# Side-chain replacements in a minibinder against ThiS

A single tyrosine, the only one in the protein, sits in a loop at the binding site of the sulfur carrier protein ThiS from Planctomycetaceae. The rest of the site is made of strands and loops that mix aliphatic side chains with charged and polar ones. The binder is a helical miniprotein of 76 residues.

Target sequence: MAELNAQQSPGEIVVTINSQERSLPVEMNLTQLIELLKLEPRYLAIELNGQVISRKLHATTRLTEGDVLEVVTLVGGG

Starting binder sequence: SNDLEEKELVFLIRLLVPQMIFLIDTYLPESKKAREEIKKKIKKILSEAEKNPKNAAEFLKKLIKIRREIKKKINQ

Predicted structure:
Amino acid sequence: MAELNAQQSPGEIVVTINSQERSLPVEMNLTQLIELLKLEPRYLAIELNGQVISRKLHATTRLTEGDVLEVVTLVGGG
Amino acid sequence: SNDLEEKELVFLIRLLVPQMIFLIDTYLPESKKAREEIKKKIKKILSEAEKNPKNAAEFLKKLIKIRREIKKKINQ
């Protein structure tokens, strides 16, 4: 029976986005998440763990295991 | 924070409030009176954000919390 090895490359984290769990690569920042979700950064609001994160902070805000996000799209009827 | 960030956040609040009103009017399973009270509250938050842009992040956080509560009630 094969077992997992003792080494692992960078893995994934599990976060909650709009009440749904999602696996993301480790070290992903909010800019990369917005690109993954194909959203327009000028017309969304992001709350991370209860805090509004303004657009200027997206590229320097990394996601970690267990993060809770609310991503609100604000164009095209919601 | 700076003036540009404050204007950005007030802009987002201006976009969010009509979307929340749409959710309330279309989907919220509450009485007419309860729906009107919630709409009045979120419109007041917008008015306060426009008067106090320095506090826009706090107001946006309040709106996001209210929106989450609305969506929970819509989804049961």

All structures and outcomes here are computed, and none has been measured in an experiment.

The starting binder meets the target with helices 1 and 3. On helix 1, F11 rests against the target's tyrosine, Y43, while L12, L15, L16 and Q19 gather around target L74, and E5 reaches target S54 and K56. On helix 3, L60 covers target A45 and V52, K61 hydrogen-bonds to the backbone of target G50, and I64, R67 and R68 face the patch formed by target E47, E70 and V72.

Each variant is made from the working design, the best one so far, and is compared with it. Every replacement is in the binder.

## R68T

Binder R68, on helix 3, forms salt bridges with target E47 and E70, and this variant puts threonine in its place. Predicted affinity decreases sharply. The variant has no reliable bound pose, so its contacts cannot be read. Threonine is short and neutral, and the likely cost is the loss of a positive charge that reaches both glutamates. R68 stays.

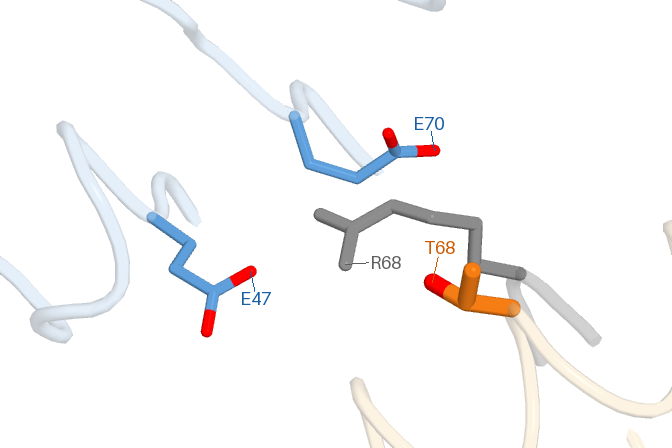
R68T beside target E47 and E70, with the old side chain in gray, the new one in orange and target residues in blue. The close-ups each come from a single predicted structure, whose polar contacts are dashed; the text follows the consensus of the predictions, so the two can differ.

## E5I

Near the start of helix 1, binder E5 lies against target S54, hydrogen-bonds to it and forms a salt bridge with target K56. With isoleucine here, predicted affinity increases, and E5I enters the working design.

I5 gives up the polar bonds but touches both S54 and K56. A turn along the helix, binder E8 gains a hydrogen bond to target S54 and settles against S54 and R55, while binder L60 loses contact with target A45. One plausible reading is that E8 takes over the serine's hydrogen bond, leaving position 5 to supply nonpolar surface. An exposed salt bridge is often worth little, because water solvates both charges well.

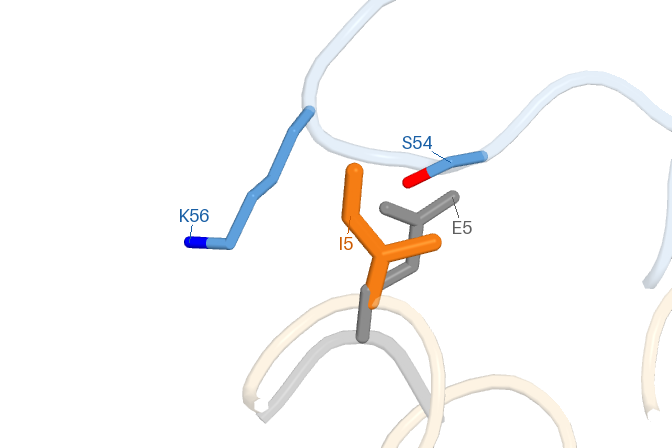
E5I shown with target S54 and K56.

## F11T

The ring of binder F11, on helix 1, lies against target Y43. Replacing it with threonine brings a large decrease in predicted affinity. T11 keeps no lasting contact with the target, and neighboring binder L12 loses its contact with target L44. Threonine is probably too short to reach the tyrosine, and losing the ring may loosen the packing next door as well.

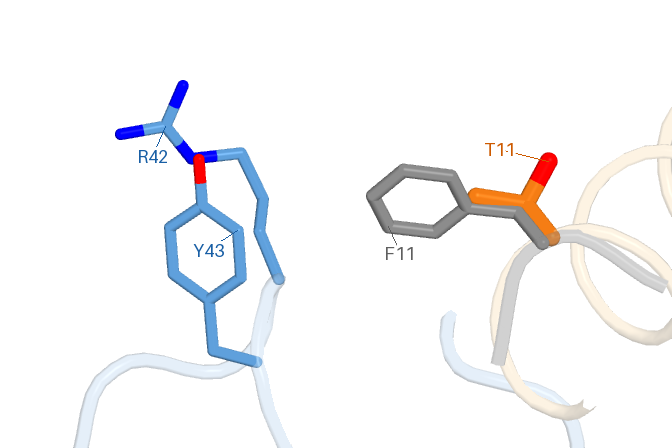
F11T with target R42 and Y43.

## F11Y

Tyrosine now replaces the same phenylalanine, adding a hydroxyl to the ring that meets target Y43. Predicted affinity decreases, though less than with threonine. Y11 only grazes target R42 and Y43. The hydroxyl may need room or water that shifts the ring from its seat. Both replacements weaken the contact with Y43, which suggests that a close fit there matters more than aromatic character alone. The working design keeps F11.

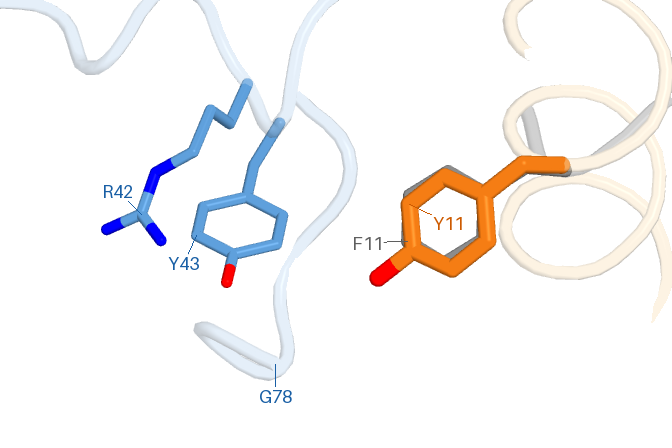
F11Y with target R42, Y43 and G78.

## L12K

Binder L12 sits midway along helix 1, nestled among target L44, A45 and L74. When it becomes lysine, predicted affinity decreases steeply, and the binder can no longer be placed on the target with confidence. Lysine has a long aliphatic stem, but its charged tip would probably have to shed water in a nonpolar spot that offers little in return.

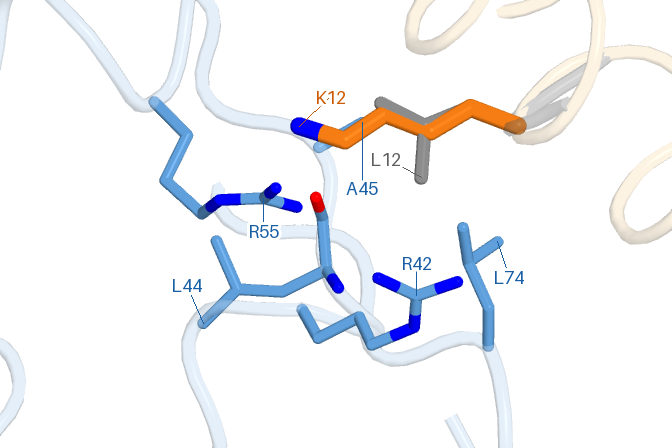
L12K laid onto the earlier design's pose, among target R42, L44, A45, R55 and L74.

## I64L

In the working design, I64 on helix 3 touches target E47, E70 and V72. Its isomer leucine takes its place, and predicted affinity decreases. L64 still meets E47 and V72 but no longer E70. Elsewhere, binder R68 gains packing against target E70, and binder L12 loses target A45. Since size and hydrophobicity hardly change, shape is the likely cause: isoleucine branches closer to the backbone and seems to fit this surface better.

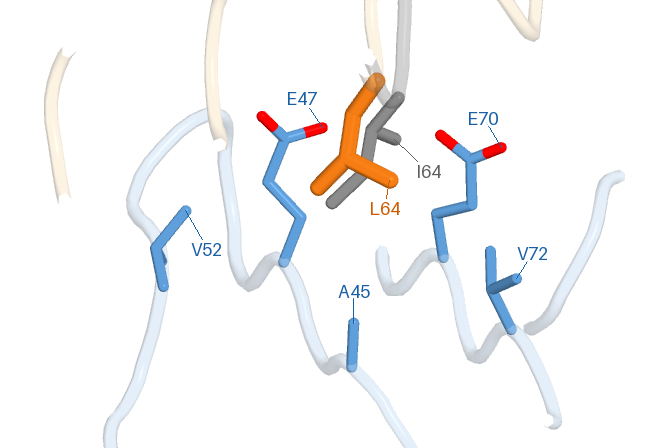
I64L with target A45, E47, V52, E70 and V72.

## L60Q

Glutamine replaces binder L60, the helix 3 residue that leans on target V52. The result is a large decrease in predicted affinity, with no dependable pose for the complex. Glutamine is close to leucine in size, so polarity is the more likely problem. Its amide needs hydrogen-bond partners, and a valine side chain has none to offer.

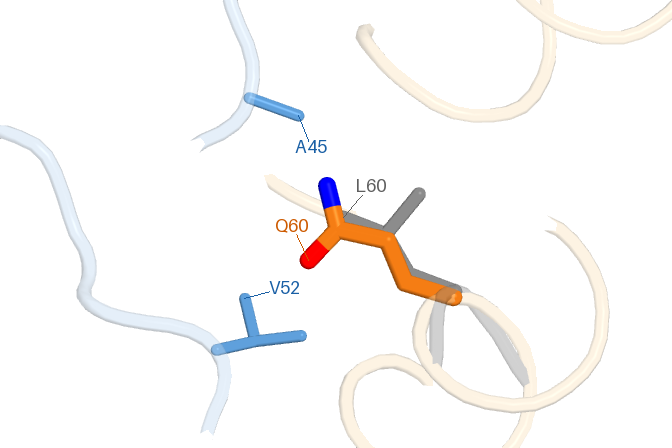
L60Q superimposed on the earlier design's pose, near target A45 and V52.

## R67V

Binder R67, on helix 3, pairs with target E70 in the starting design, but in the working design its steady contact is with target V72. This variant shortens it to valine. Predicted affinity decreases greatly, and the binder's position becomes uncertain. Valine may be unable to reach V72 as the long arginine does. It also removes a positive charge near the target's glutamates and is less favorable in a helix, and this one variant cannot separate those effects.

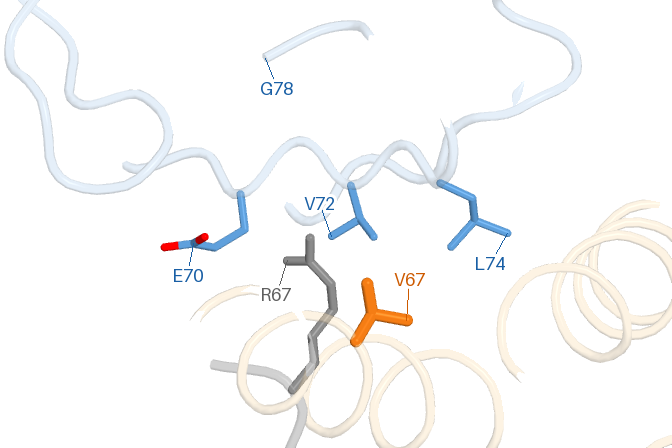
R67V with target E70, V72, L74 and G78.

## I64Q

Binder I64, lying across target E47, E70 and V72, is next replaced by glutamine. Predicted affinity decreases by a wide margin, and no trustworthy pose emerges. An amide could in principle hydrogen-bond to the glutamates, but the position seems to need nonpolar packing against their carbon stems and the valine. That would also explain why leucine costs less than glutamine.

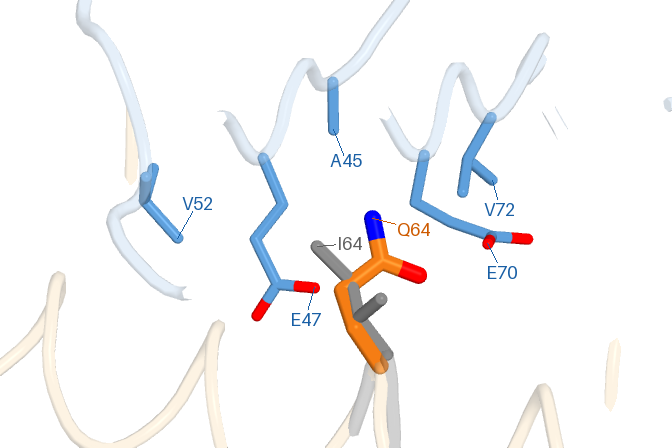
I64Q laid onto the earlier design's pose, with target A45, E47, V52, E70 and V72.

## E8Y

On helix 1, binder E8 rests against target S54 and R55, hydrogen-bonding to the serine and to the backbone of the arginine. Exchanging it for tyrosine decreases predicted affinity sharply. The variant's pose is too uncertain to show new contacts. A carboxylate can accept hydrogen bonds from neighboring donors at once, and a bulky ring with a single hydroxyl probably cannot reproduce that arrangement. The working design still differs from the start only by E5I.

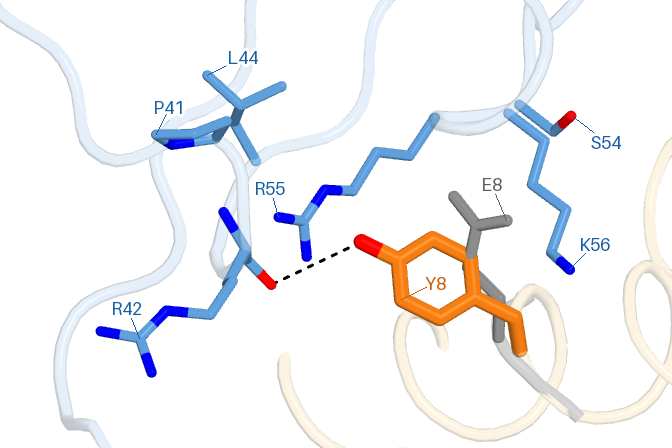
E8Y with target residues including S54, R55 and K56.

## K65G

Binder K65 lies on helix 3 and makes no lasting contact with the target. Glycine removes its side chain altogether. Predicted affinity increases, and K65G is carried forward alongside E5I. G65 does not engage the target either, so the contacts do not explain the gain. Glycine usually destabilizes helices, which makes this a poor basis for a general rule.

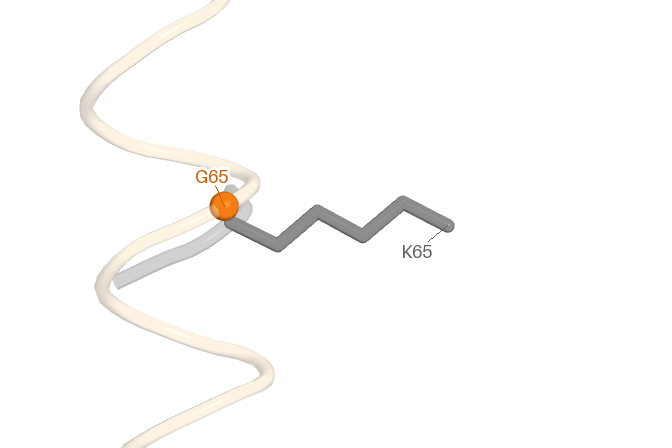
K65G, with no target residue near enough to be drawn.

## L4F

At the beginning of helix 1, binder L4 only brushes target K56. With phenylalanine in its place, predicted affinity is essentially unchanged. F4 does make fuller contact with K56, but covering a flexible lysine at the rim of the site probably adds little. The working design retains L4.

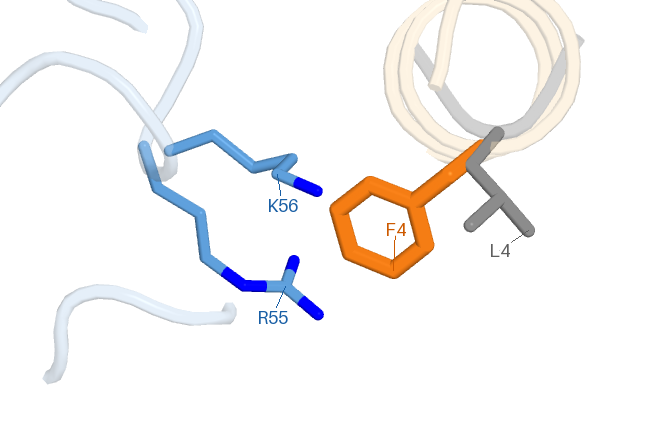
L4F beside target R55 and K56.

## L9F

Binder L9, further along helix 1, makes only glancing contact with target V52, and it too is replaced by phenylalanine. Here predicted affinity increases, so the working design becomes E5I/L9F/K65G.

F9 lies along target V52, I53 and S54, while binder L12 loses its contact with target L44. The larger ring appears to fill space that leucine leaves open. Chemically this is the same replacement as L4F, and the difference is probably location: this ring lands on a stretch of target already held by binder E8 and L60, where it can extend a continuous packed surface.

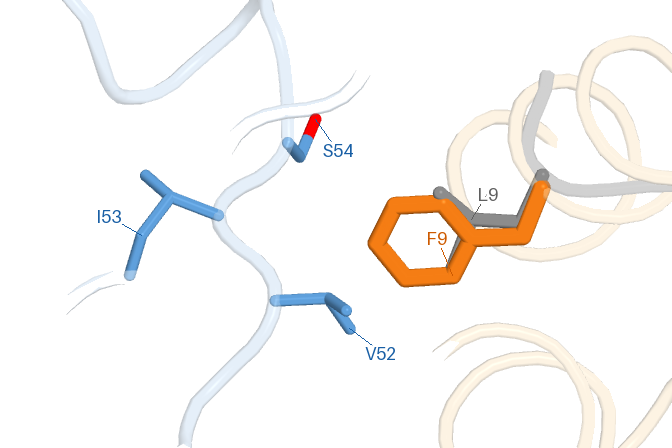
L9F with target V52, I53 and S54.

## F22G

Late in helix 1, binder F22 has no persistent contact with the target. Reducing it to glycine leaves predicted affinity about the same. G22 is likewise out of contact, which suggests that the ring contributes little to the interface, whatever it may do for the binder's own stability. The replacement is not kept.

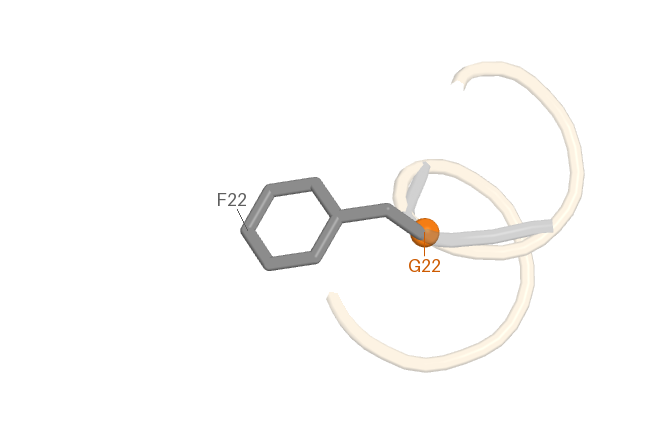
F22G, with no target residue close enough to appear.

## S31P

Proline replaces binder S31, which sits in the loop after helix 1 and has no steady partner on the target. Predicted affinity holds roughly level. P31 stays off the target too, although binder Q19 trades its hydrogen bond to the backbone of target T73 for packing against target L74. The loop seems to accommodate proline, and the shift at Q19 brings no evident net benefit. S31 remains.

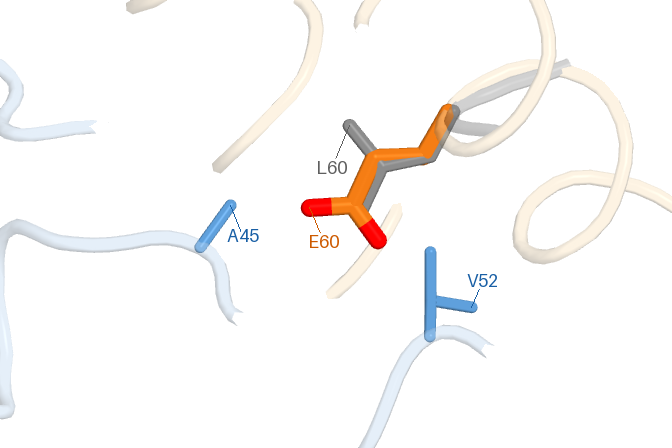
S31P, with no target residue within drawing range.

## K32E

Binder K32, at the start of helix 2, also lacks any stable target contact. Glutamate reverses its charge, with no appreciable change in predicted affinity. E32 finds no partner on the target, so the charge is probably too far from the interface to matter. The working design keeps K32.

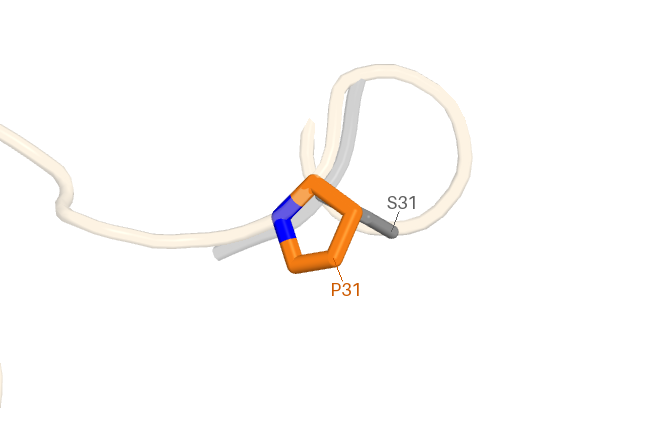
K32E, with no target residue near enough to be shown.

## L60E

This variant puts glutamate at binder position 60, where leucine on helix 3 covers target V52. Predicted affinity decreases heavily, and the complex has no well-defined pose. Neutral glutamine also does badly here, so the negative charge need not be the cause. The simpler inference is that V52 calls for a nonpolar partner.

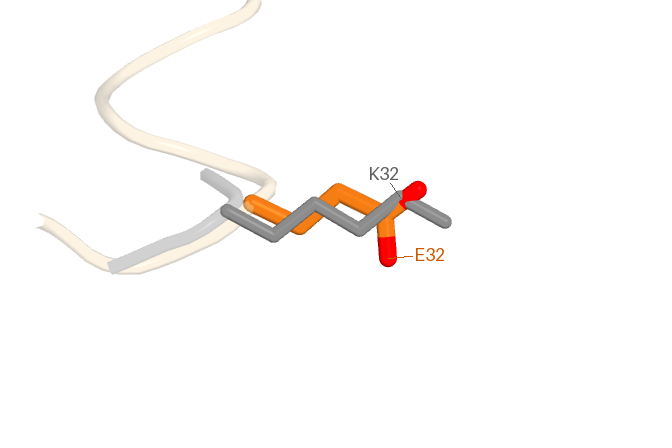
L60E overlaid on the earlier design's pose, with target A45 and V52.

## I64K

Lysine replaces binder I64, the helix 3 residue in contact with target E47, E70 and V72. A large decrease in predicted affinity follows, and the binder cannot be placed reliably. Nearby glutamates evidently do not guarantee a home for a positive charge. Taken with leucine and glutamine, the result suggests a snug, partly buried position that needs a nonpolar side chain of a particular shape, with charge pairing left to binder R68 one turn away.

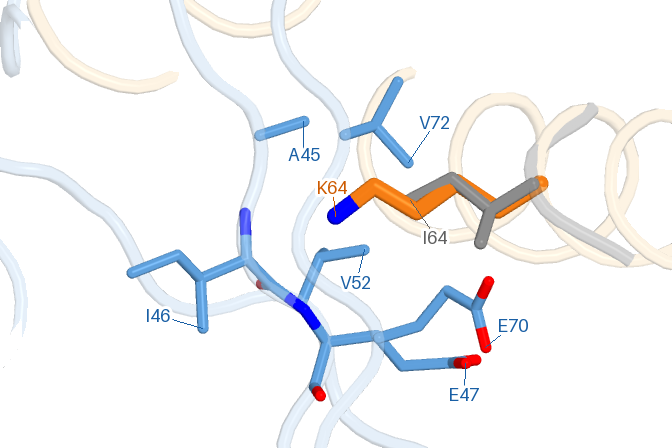
I64K laid onto the earlier design's pose, among target residues including E47, E70 and V72.

## E5I/L9F/K65G

The best design overall carries E5I/L9F/K65G. Its predicted affinity increases greatly over that of the starting binder, and its interface is modelled with confidence.

Final binder sequence: SNDLIEKEFVFLIRLLVPQMIFLIDTYLPESKKAREEIKKKIKKILSEAEKNPKNAAEFLKKLIGIRREIKKKINQ

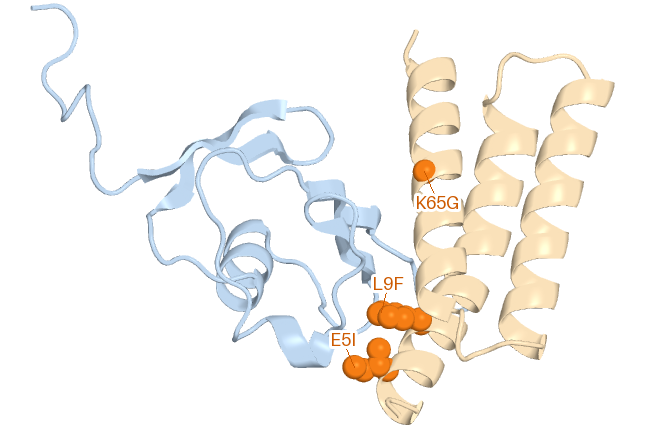
The whole final complex, with the target in pale blue, the binder in pale orange and the side chains that differ from the start as orange spheres.

## What this target wants from a binder

The predictions favor a nonpolar center built from helices 1 and 3. Binder L12 sits against target A45 and L74, binder L60 against target V52, and binder I64 across target E47, E70 and V72. Every polar or charged replacement tried at these positions greatly decreases predicted affinity, and at position 64 even leucine falls short of isoleucine. Phenylalanine is favored at binder position 9, along target V52 to S54, and at position 11, against target Y43, where neither threonine nor tyrosine matches it.

Around that center, the predictions favor polar side chains with the reach to meet specific partners: binder E8 for target S54 and the R55 backbone, binder R68 for target E47 and E70, and binder R67 over target V72. With E8 in place, isoleucine does better than glutamate at binder position 5. Binder L15 and L16 also touch target L74, and binder Q19 and K61 hydrogen-bond to the backbones of target T73 and G50, but no variant tests their importance.

The changes to avoid, by these predictions, are adding polarity to the center, shortening the two arginines and putting a bulky ring in place of E8. Replacements at the rim or away from the target, at binder positions 4, 22, 31 and 32, make little difference. Glycine at position 65 is the exception, favored in this design for a reason the contacts do not reveal.